# Fitting a minibinder to a Bacillus cereus group protein

How can a small protein cover exposed hydrophobic side chains while satisfying the polar and charged groups around them? That is the problem posed by this site on the group-specific protein from the Bacillus cereus group, and the candidate is a 66-residue minibinder. Every structure and binding effect described here is computed rather than measured.

Target sequence: MEIEALIVQPKEDVLICNLPCTLEVFEGVLGGNVSLMDLPYGYVLICKENKGKQINKVILKRNIEDTFIVVKKDGETGSVMGVKEEKDLLVDIFSKEHIVEEDFDVLVNVLC

Starting binder: SRFRIRLTPLKPIKNELDENLYRLFQRFQEEAERRGFDSEESEEVVAFIEAIAKFLEDRGFRVVED

The predicted pose of the binder on its target:
Amino acid sequence: MEIEALIVQPKEDVLICNLPCTLEVFEGVLGGNVSLMDLPYGYVLICKENKGKQINKVILKRNIEDTFIVVKKDGETGSVMGVKEEKDLLVDIFSKEHIVEEDFDVLVNVLC
Amino acid sequence: SRFRIRLTPLKPIKNELDENLYRLFQRFQEEAERRGFDSEESEEVVAFIEAIAKFLEDRGFRVVED
């Protein structure tokens, strides 16, 4: 099963890519073991488990290093799922260098 | 009649994401060959190979379908 996900590289435009929703693919894309960070409104940040080589973004007061992936979590099953019609808003959010909780509030009008 | 996609970098790969995706492409291409490109078991793998190829085509790779 493939999902649409954001791929956010340091100093690059945010990319949207169709990815198989598997650990193998997420680890392959990021080049190593991954860890998850919960975001507002059920989004999930997938990043490398080990300390990276360069700061990419500051998200919710945490330094996020190197490339990371953004997906959504199904509120009922807890399973990873793709982003949908809100993906352009997510691109705008993750194009910022510093992302705070209130930056996600633009999603309320689409998700409701 | 073509079953194999060849992905050729037109210049040295200098982006870690592109290098990682190229390696994933190679792994999944080998898996599709093992399953048989025309088999039902390879459909998901072939779909992913096509997605990677499409993505990398805009990033300095040439895509050739055999």
């Amino acid at each position: 099963m493939e999902i649409e996900a954001l791929i956010v590289q340091p100093k690059e435009d945010v990319l949207i890519c169709n990815l198989p929703c598997t650990l193998e693919v997420f680890e392959g894309v990021l080049g190593g073991n991954v860890s998850l960070m919960d975001l507002p409104y059920g989004y999930v940040l997938i990043c490398k488990e080990n300390k990276g080589k360069q700061i990419n973004k500051v998200i919710l007061k945490r330094n996020i290093e190197d490339t990371f992936i953004v997906v959504k979590k199904d509120g009922e099953t807890g399973s990873v799922m793709g982003v949908k019609e809100e993906k352009d808003l997510l691109v705008d959010i993750f194009s910022k260098e510093h992302i705070v909780e209130e930056d996600f509030d633009v999603l309320v009008n689409v998700l409701c | 009649s073509r079953f194999r996609i060849r992905l050729t970098p037109l210049k040295p790969i200098k982006n870690e994401l592109d290098e990682n995706l190229y390696r994933l492409f190679q792994r999944f291409q080998e898996e599709a060959e093992r399953r048989g490109f025309d088999s039902e078991e390879s459909e998901e793998v072939v779909a992913f190979i096509e997605a990677i190829a499409k993505f990398l085509e805009d990033r300095g790779f040439r895509v050739v379908e055999d």

Target residues are always marked as such; all others belong to the binder. Loop residue Asn15 and helix 1 (Leu17, Asn20, Leu24, Arg27, Phe28) meet target Ile7, Gln9, Glu24, Gly28 and Val29. Helix 2 (Glu44, Phe48, Phe55) meets target Met1, Leu15, Cys17, Leu19, Pro20 and Val25. Each variant is compared with the parent sequence, the best design up to that point.

## Threonine in place of Asn20, leucine in place of Phe48

What does one substitution in each helix do? Predicted binding is far weaker, and no reliable complex emerges. Asn20 originally hydrogen-bonds to the backbone of target Val29, while Phe48 covers target Leu19, Pro20 and Val25. Either loss could be responsible.

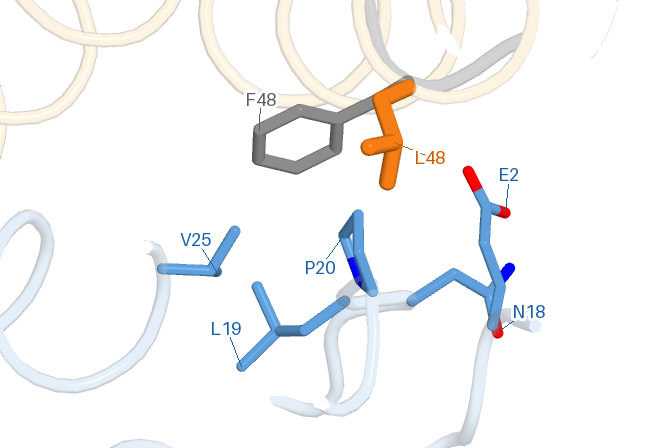
Leucine (orange) in place of Phe48 (gray), overlaid on the parent pose, with target Leu19, Pro20 and Val25 (blue). These views use one predicted model apiece and draw its polar contacts as dashes; the text follows the consensus of the predictions, so the two can differ.

## Alanine in place of Ile49, serine in place of Ala51

How does helix 2 take this pair? The variant ranks better and becomes the parent sequence. Position 49 makes no lasting target contact before or after, but Ser51 adds a hydrogen bond to target Glu2. Pairing a hydroxyl with that acidic residue plausibly helps, although neither substitution is tested alone.

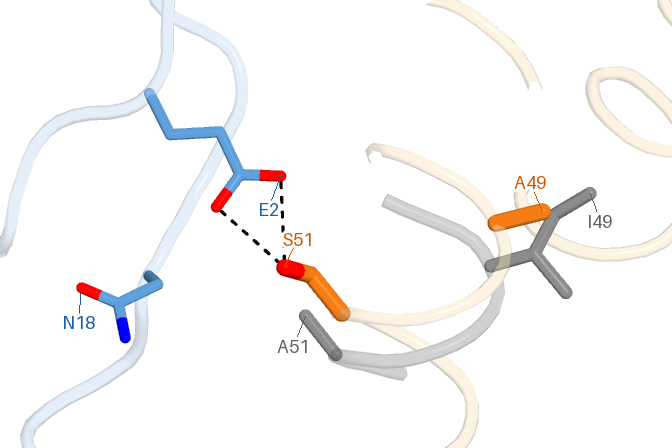
Serine in place of Ala51 and alanine in place of Ile49, with target Glu2 and Asn18.

## Tryptophan in place of Leu17, tyrosine in place of Phe48

What if both side chains grow? The variant ranks far worse and cannot be placed with confidence. In the parent, Leu17 rests against target Ile7 and Gln9, and Phe48 against target Glu2 and Pro20. Crowding at either spot is possible.

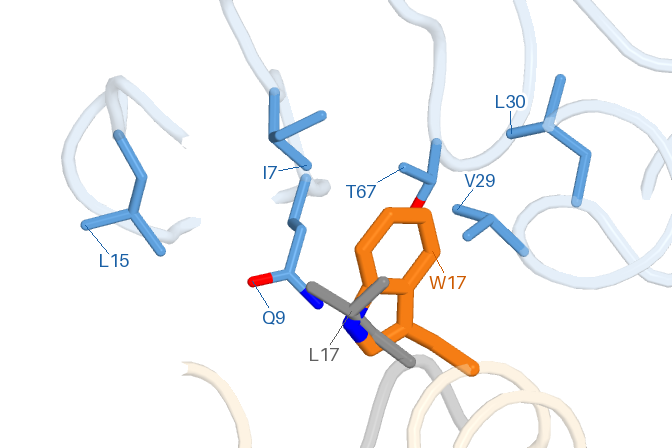
Tryptophan in place of Leu17, with target Ile7, Gln9 and Val29.

## Phenylalanine in place of both Leu17 and Leu24

How do two new rings affect helix 1? Predicted affinity decreases sharply, leaving the binding geometry uncertain. Leu24 lies against target Val25 and Gly28, where a rigid ring may fit poorly, but the substitution at 17 could also be responsible.

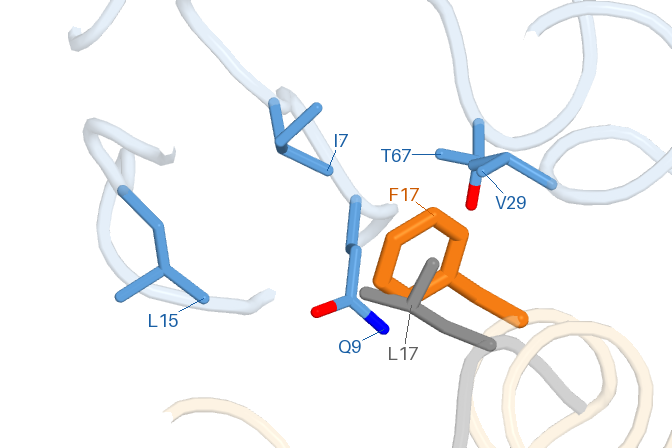
Phenylalanine in place of Leu17, with target Ile7, Gln9 and Leu15.

## Asparagine in place of Leu17, methionine in place of Glu44

What follows when one position gains polarity and another loses it? The pair is predicted to destabilize the complex greatly, and no dependable arrangement is found. Glu44 only grazes target Met1, so removing hydrophobic cover from target Ile7 seems the likelier cause.

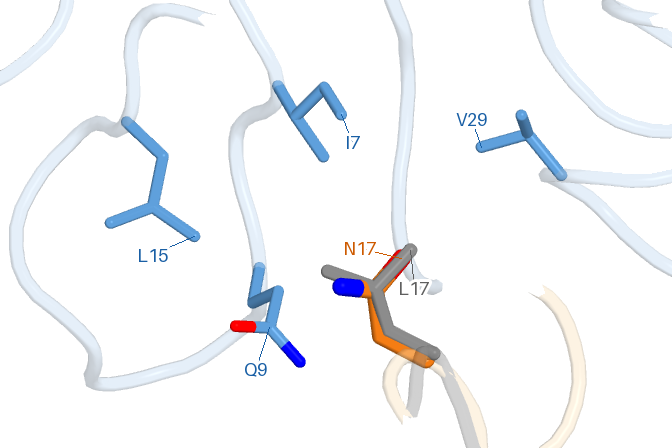
Asparagine in place of Leu17, overlaid on the parent pose, with target Ile7 and Gln9.

## Asparagine in place of Arg27, arginine in place of Glu44

Does it matter which helix carries the arginine? This variant is inferior by the score. Asn27 loses the salt bridge to target Glu24, and Arg44 finds no steady partner. The missing charge pair is a reasonable explanation.

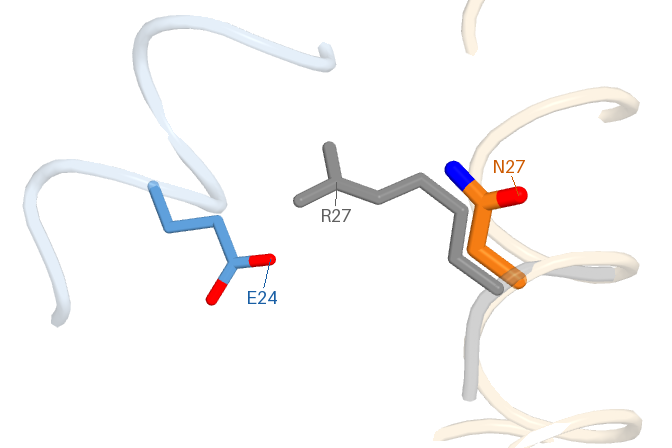
Asparagine in place of Arg27, with target Glu24.

## Phenylalanine in place of Leu17, methionine in place of Phe55

What comes of adding one ring and removing another? Predicted binding is weaker. Phe17 keeps leucine's partners and adds target Val29. Position 55 shifts from target Leu15 and Cys17 to target Cys17 and Leu19, while Phe48 gains target Thr22. These contacts do not explain the decline.

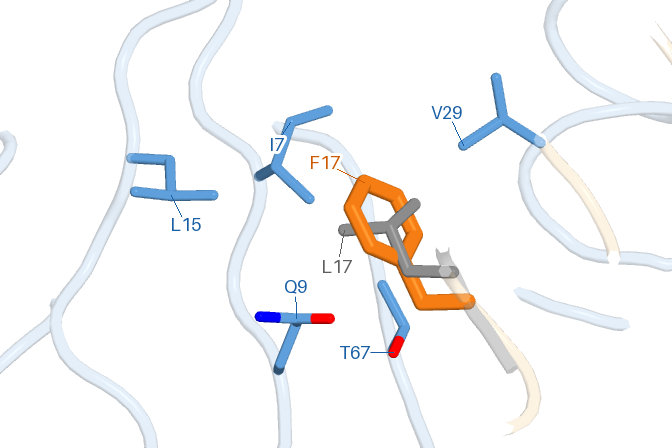
Phenylalanine in place of Leu17, with target Ile7, Gln9 and Val29.

## Phenylalanine in place of Arg27, serine in place of Arg59

How does the binder fare without these two positive charges? It ranks far worse, with no trustworthy placement. Phenylalanine cannot form a salt bridge with target Glu24, which may matter more than the marginal contact of Arg59 with target Gln9 and Leu15.

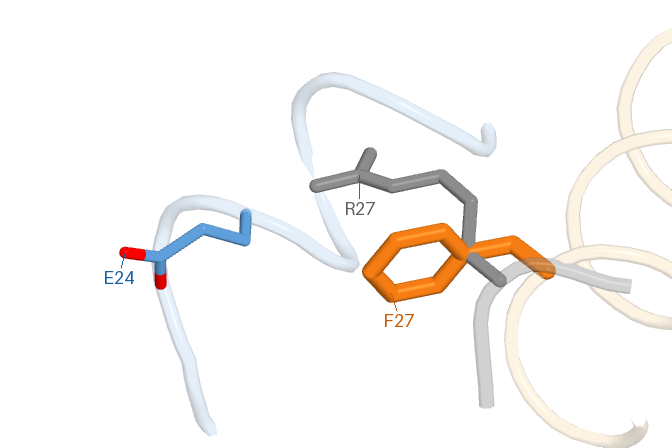
Phenylalanine in place of Arg27, with target Glu24.

## Phenylalanine in place of Leu17, lysine in place of Glu44

What if a charge reversal accompanies the ring? Predicted affinity decreases greatly. Phe17 again reaches target Val29, but Lys44 has no steady partner and Asn15 loses its hydrogen bond to target Gln9. That loss may contribute, though it does not appear when Phe17 is paired with Met55.

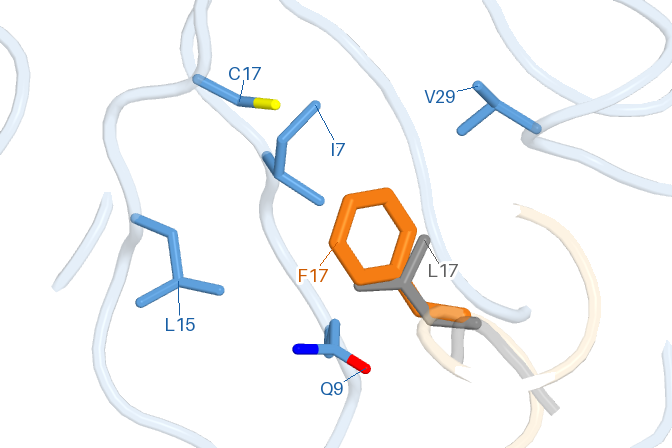
Phenylalanine in place of Leu17, with target Ile7, Gln9, Cys17 and Val29.

## Histidine in place of Phe48

What does a smaller, polar ring do here? Predicted binding is stronger, and His48 joins the parent sequence. It keeps contact with target Pro20 but no longer presses against target Glu2. Ser51 gains target Pro20, and Phe55 gains target Ile7 and Leu19. Histidine may suit this partly acidic edge and let helix 2 settle more closely.

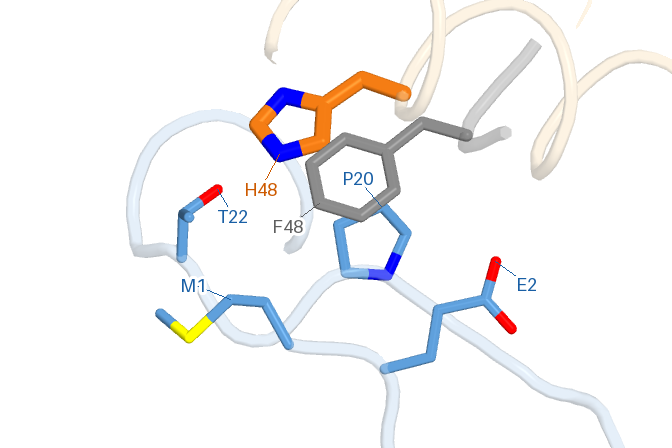
Histidine in place of Phe48, with target Glu2, Pro20 and Thr22.

## Tryptophan in place of Ile52, glutamine in place of Arg59

How does helix 2 respond to more bulk and less charge? The variant is far inferior by the score. Where Ile52 only brushes the surface, Trp52 leans on target Pro20, Val25 and Val29; position 59 stays marginal. Glu16 gains a salt bridge to target Lys48, but His48 and Ser51 lose target Pro20, and Phe28 loses target Val25. The indole appears to displace its neighbors.

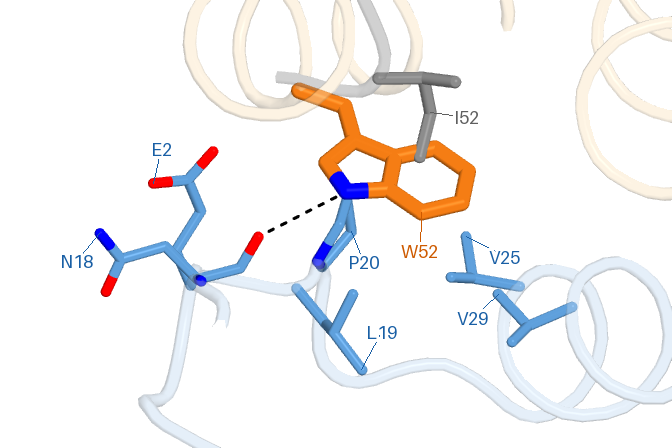
Tryptophan in place of Ile52, with target Pro20, Val25 and Val29.

## Leucine in place of Asn15

What happens when this loop position turns hydrophobic? Predicted binding is far weaker, with no convincing bound structure. Leucine is similar in size but its side chain cannot hydrogen-bond to target Gln9, suggesting that this bond helps anchor the loop.

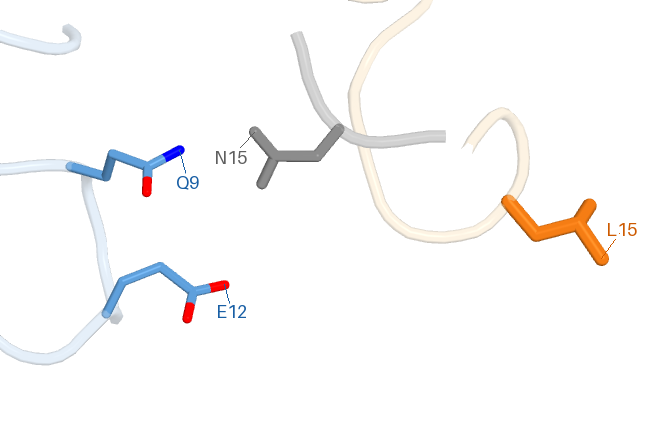
Leucine in place of Asn15, overlaid on the parent pose, with target Gln9 and Glu12.

## Isoleucine in place of Leu17, methionine in place of Leu24

What is the effect of reshaping two hydrophobic side chains? The variant ranks far worse. Ile17 adds target Ile7, Val29 and Thr67, and Met24 adds target Val29. Despite further gains elsewhere, Phe28, Ser51 and Phe55 lose target Glu24, Pro20 and Ile7, respectively. The interface may shift unfavorably, but the contacts hardly explain so large a drop.

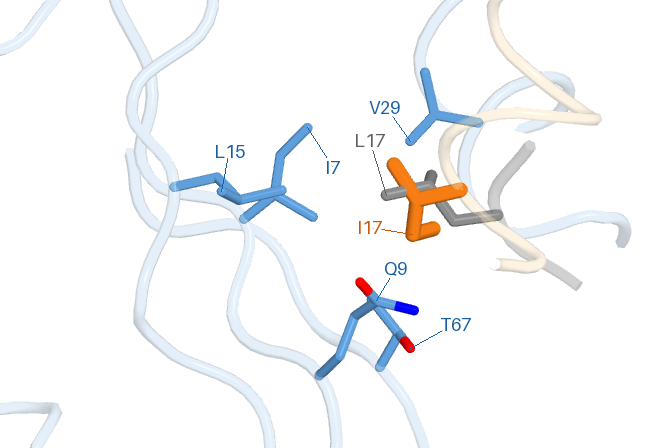
Isoleucine in place of Leu17, with target Ile7, Gln9, Val29 and Thr67.

## Lysine in place of Arg27

Does the kind of positive group matter? Predicted affinity is essentially unchanged, and the parent sequence keeps arginine. Both side chains form the salt bridge to target Glu24, so a long, positive side chain seems sufficient.

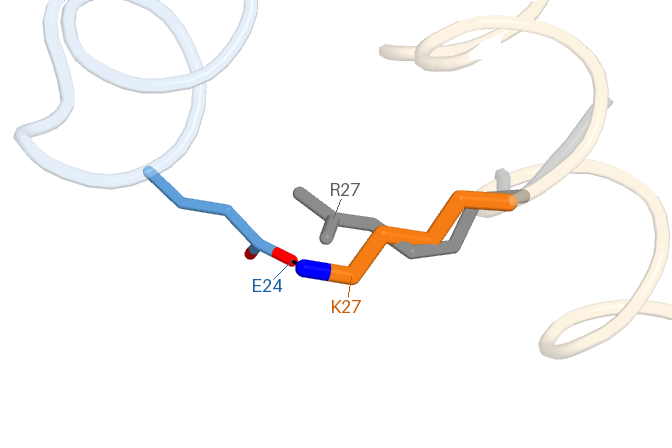
Lysine in place of Arg27, with target Glu24.

## Valine in place of Leu17, serine in place of Asn20

What do shorter side chains do on helix 1? They are predicted to destabilize the complex severely, leaving its geometry unresolved. Valine may fall short of target Gln9, or serine of the target Val29 backbone; the effects cannot be separated.

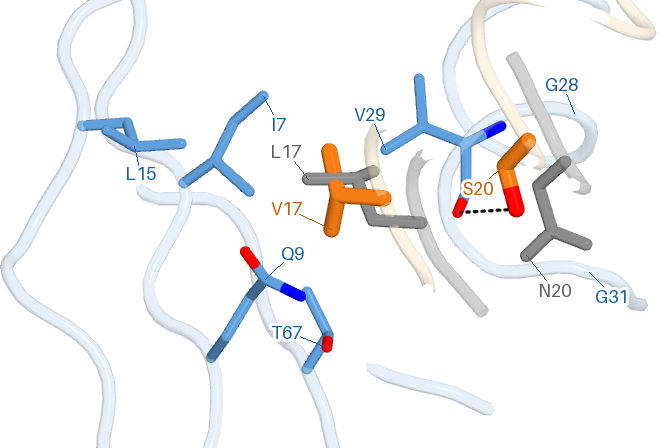
Valine in place of Leu17 and serine in place of Asn20, with target Ile7, Gln9 and Val29.

## Valine in place of Phe55, leucine in place of Val63

What if one side chain shrinks while another grows? The variant is superior by the score, and both substitutions are kept. Phe55 touches target Ile7, Leu15, Cys17 and Leu19, whereas Val55 retains only target Cys17. Position 63, on strand 2, has no steady target contact either way. The contacts leave this gain unexplained.

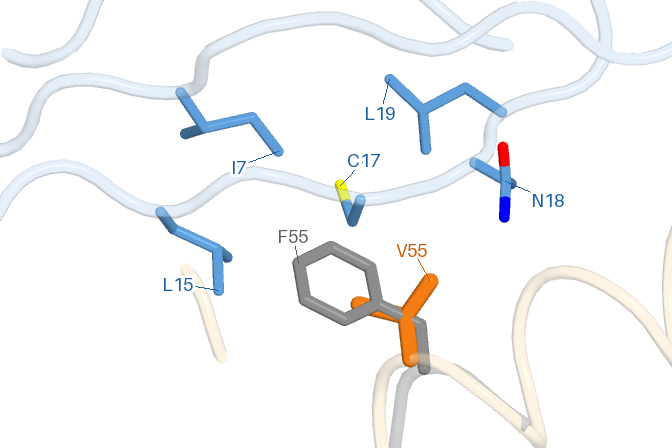
Valine in place of Phe55, with target Ile7, Leu15, Cys17 and Leu19.

## What this target wants

The best design ranks far better than the start and has a confidently predicted interface. It carries His48, Ala49, Ser51, Val55 and Leu63.

Final binder: SRFRIRLTPLKPIKNELDENLYRLFQRFQEEAERRGFDSEESEEVVAHAESIAKVLEDRGFRLVED

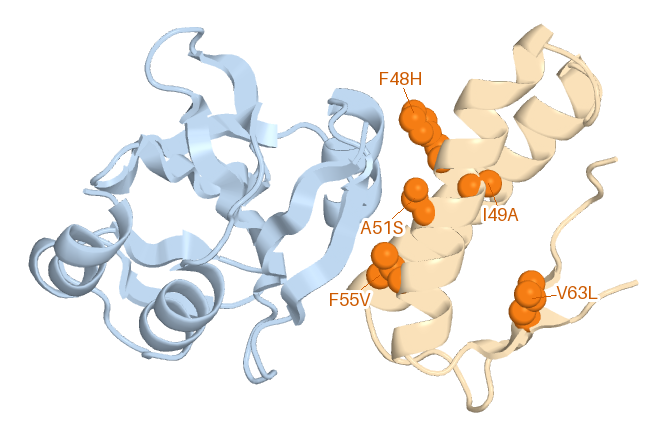
The final complex, with the target pale blue, the binder pale orange and side chains that differ from the start as orange spheres.

The predictions favor well-placed polar partners: Asn15 for target Gln9, Asn20 for the backbone of target Val29, and arginine or lysine at 27 for target Glu24. Around target Glu2 and Pro20, they favor a compact polar ring at 48 and a small hydroxyl side chain at 51, the latter tested only with Ala49.

For hydrophobic cover, they favor Leu17 against target Ile7 and Gln9, Leu24 against target Val25 and Gly28, and valine at 55 against target Cys17, tested only with Leu63. Phe28 and Arg59 complete the modelled interface at target Glu24, Val25 and Leu15.

They disfavor leucine at 15 and, on the evidence of paired substitutions, a neutral residue at 27, tryptophan at 52 and every replacement tried for Leu17, Asn20 or Leu24. On this surface, added contact alone is a poor guide to stronger predicted binding.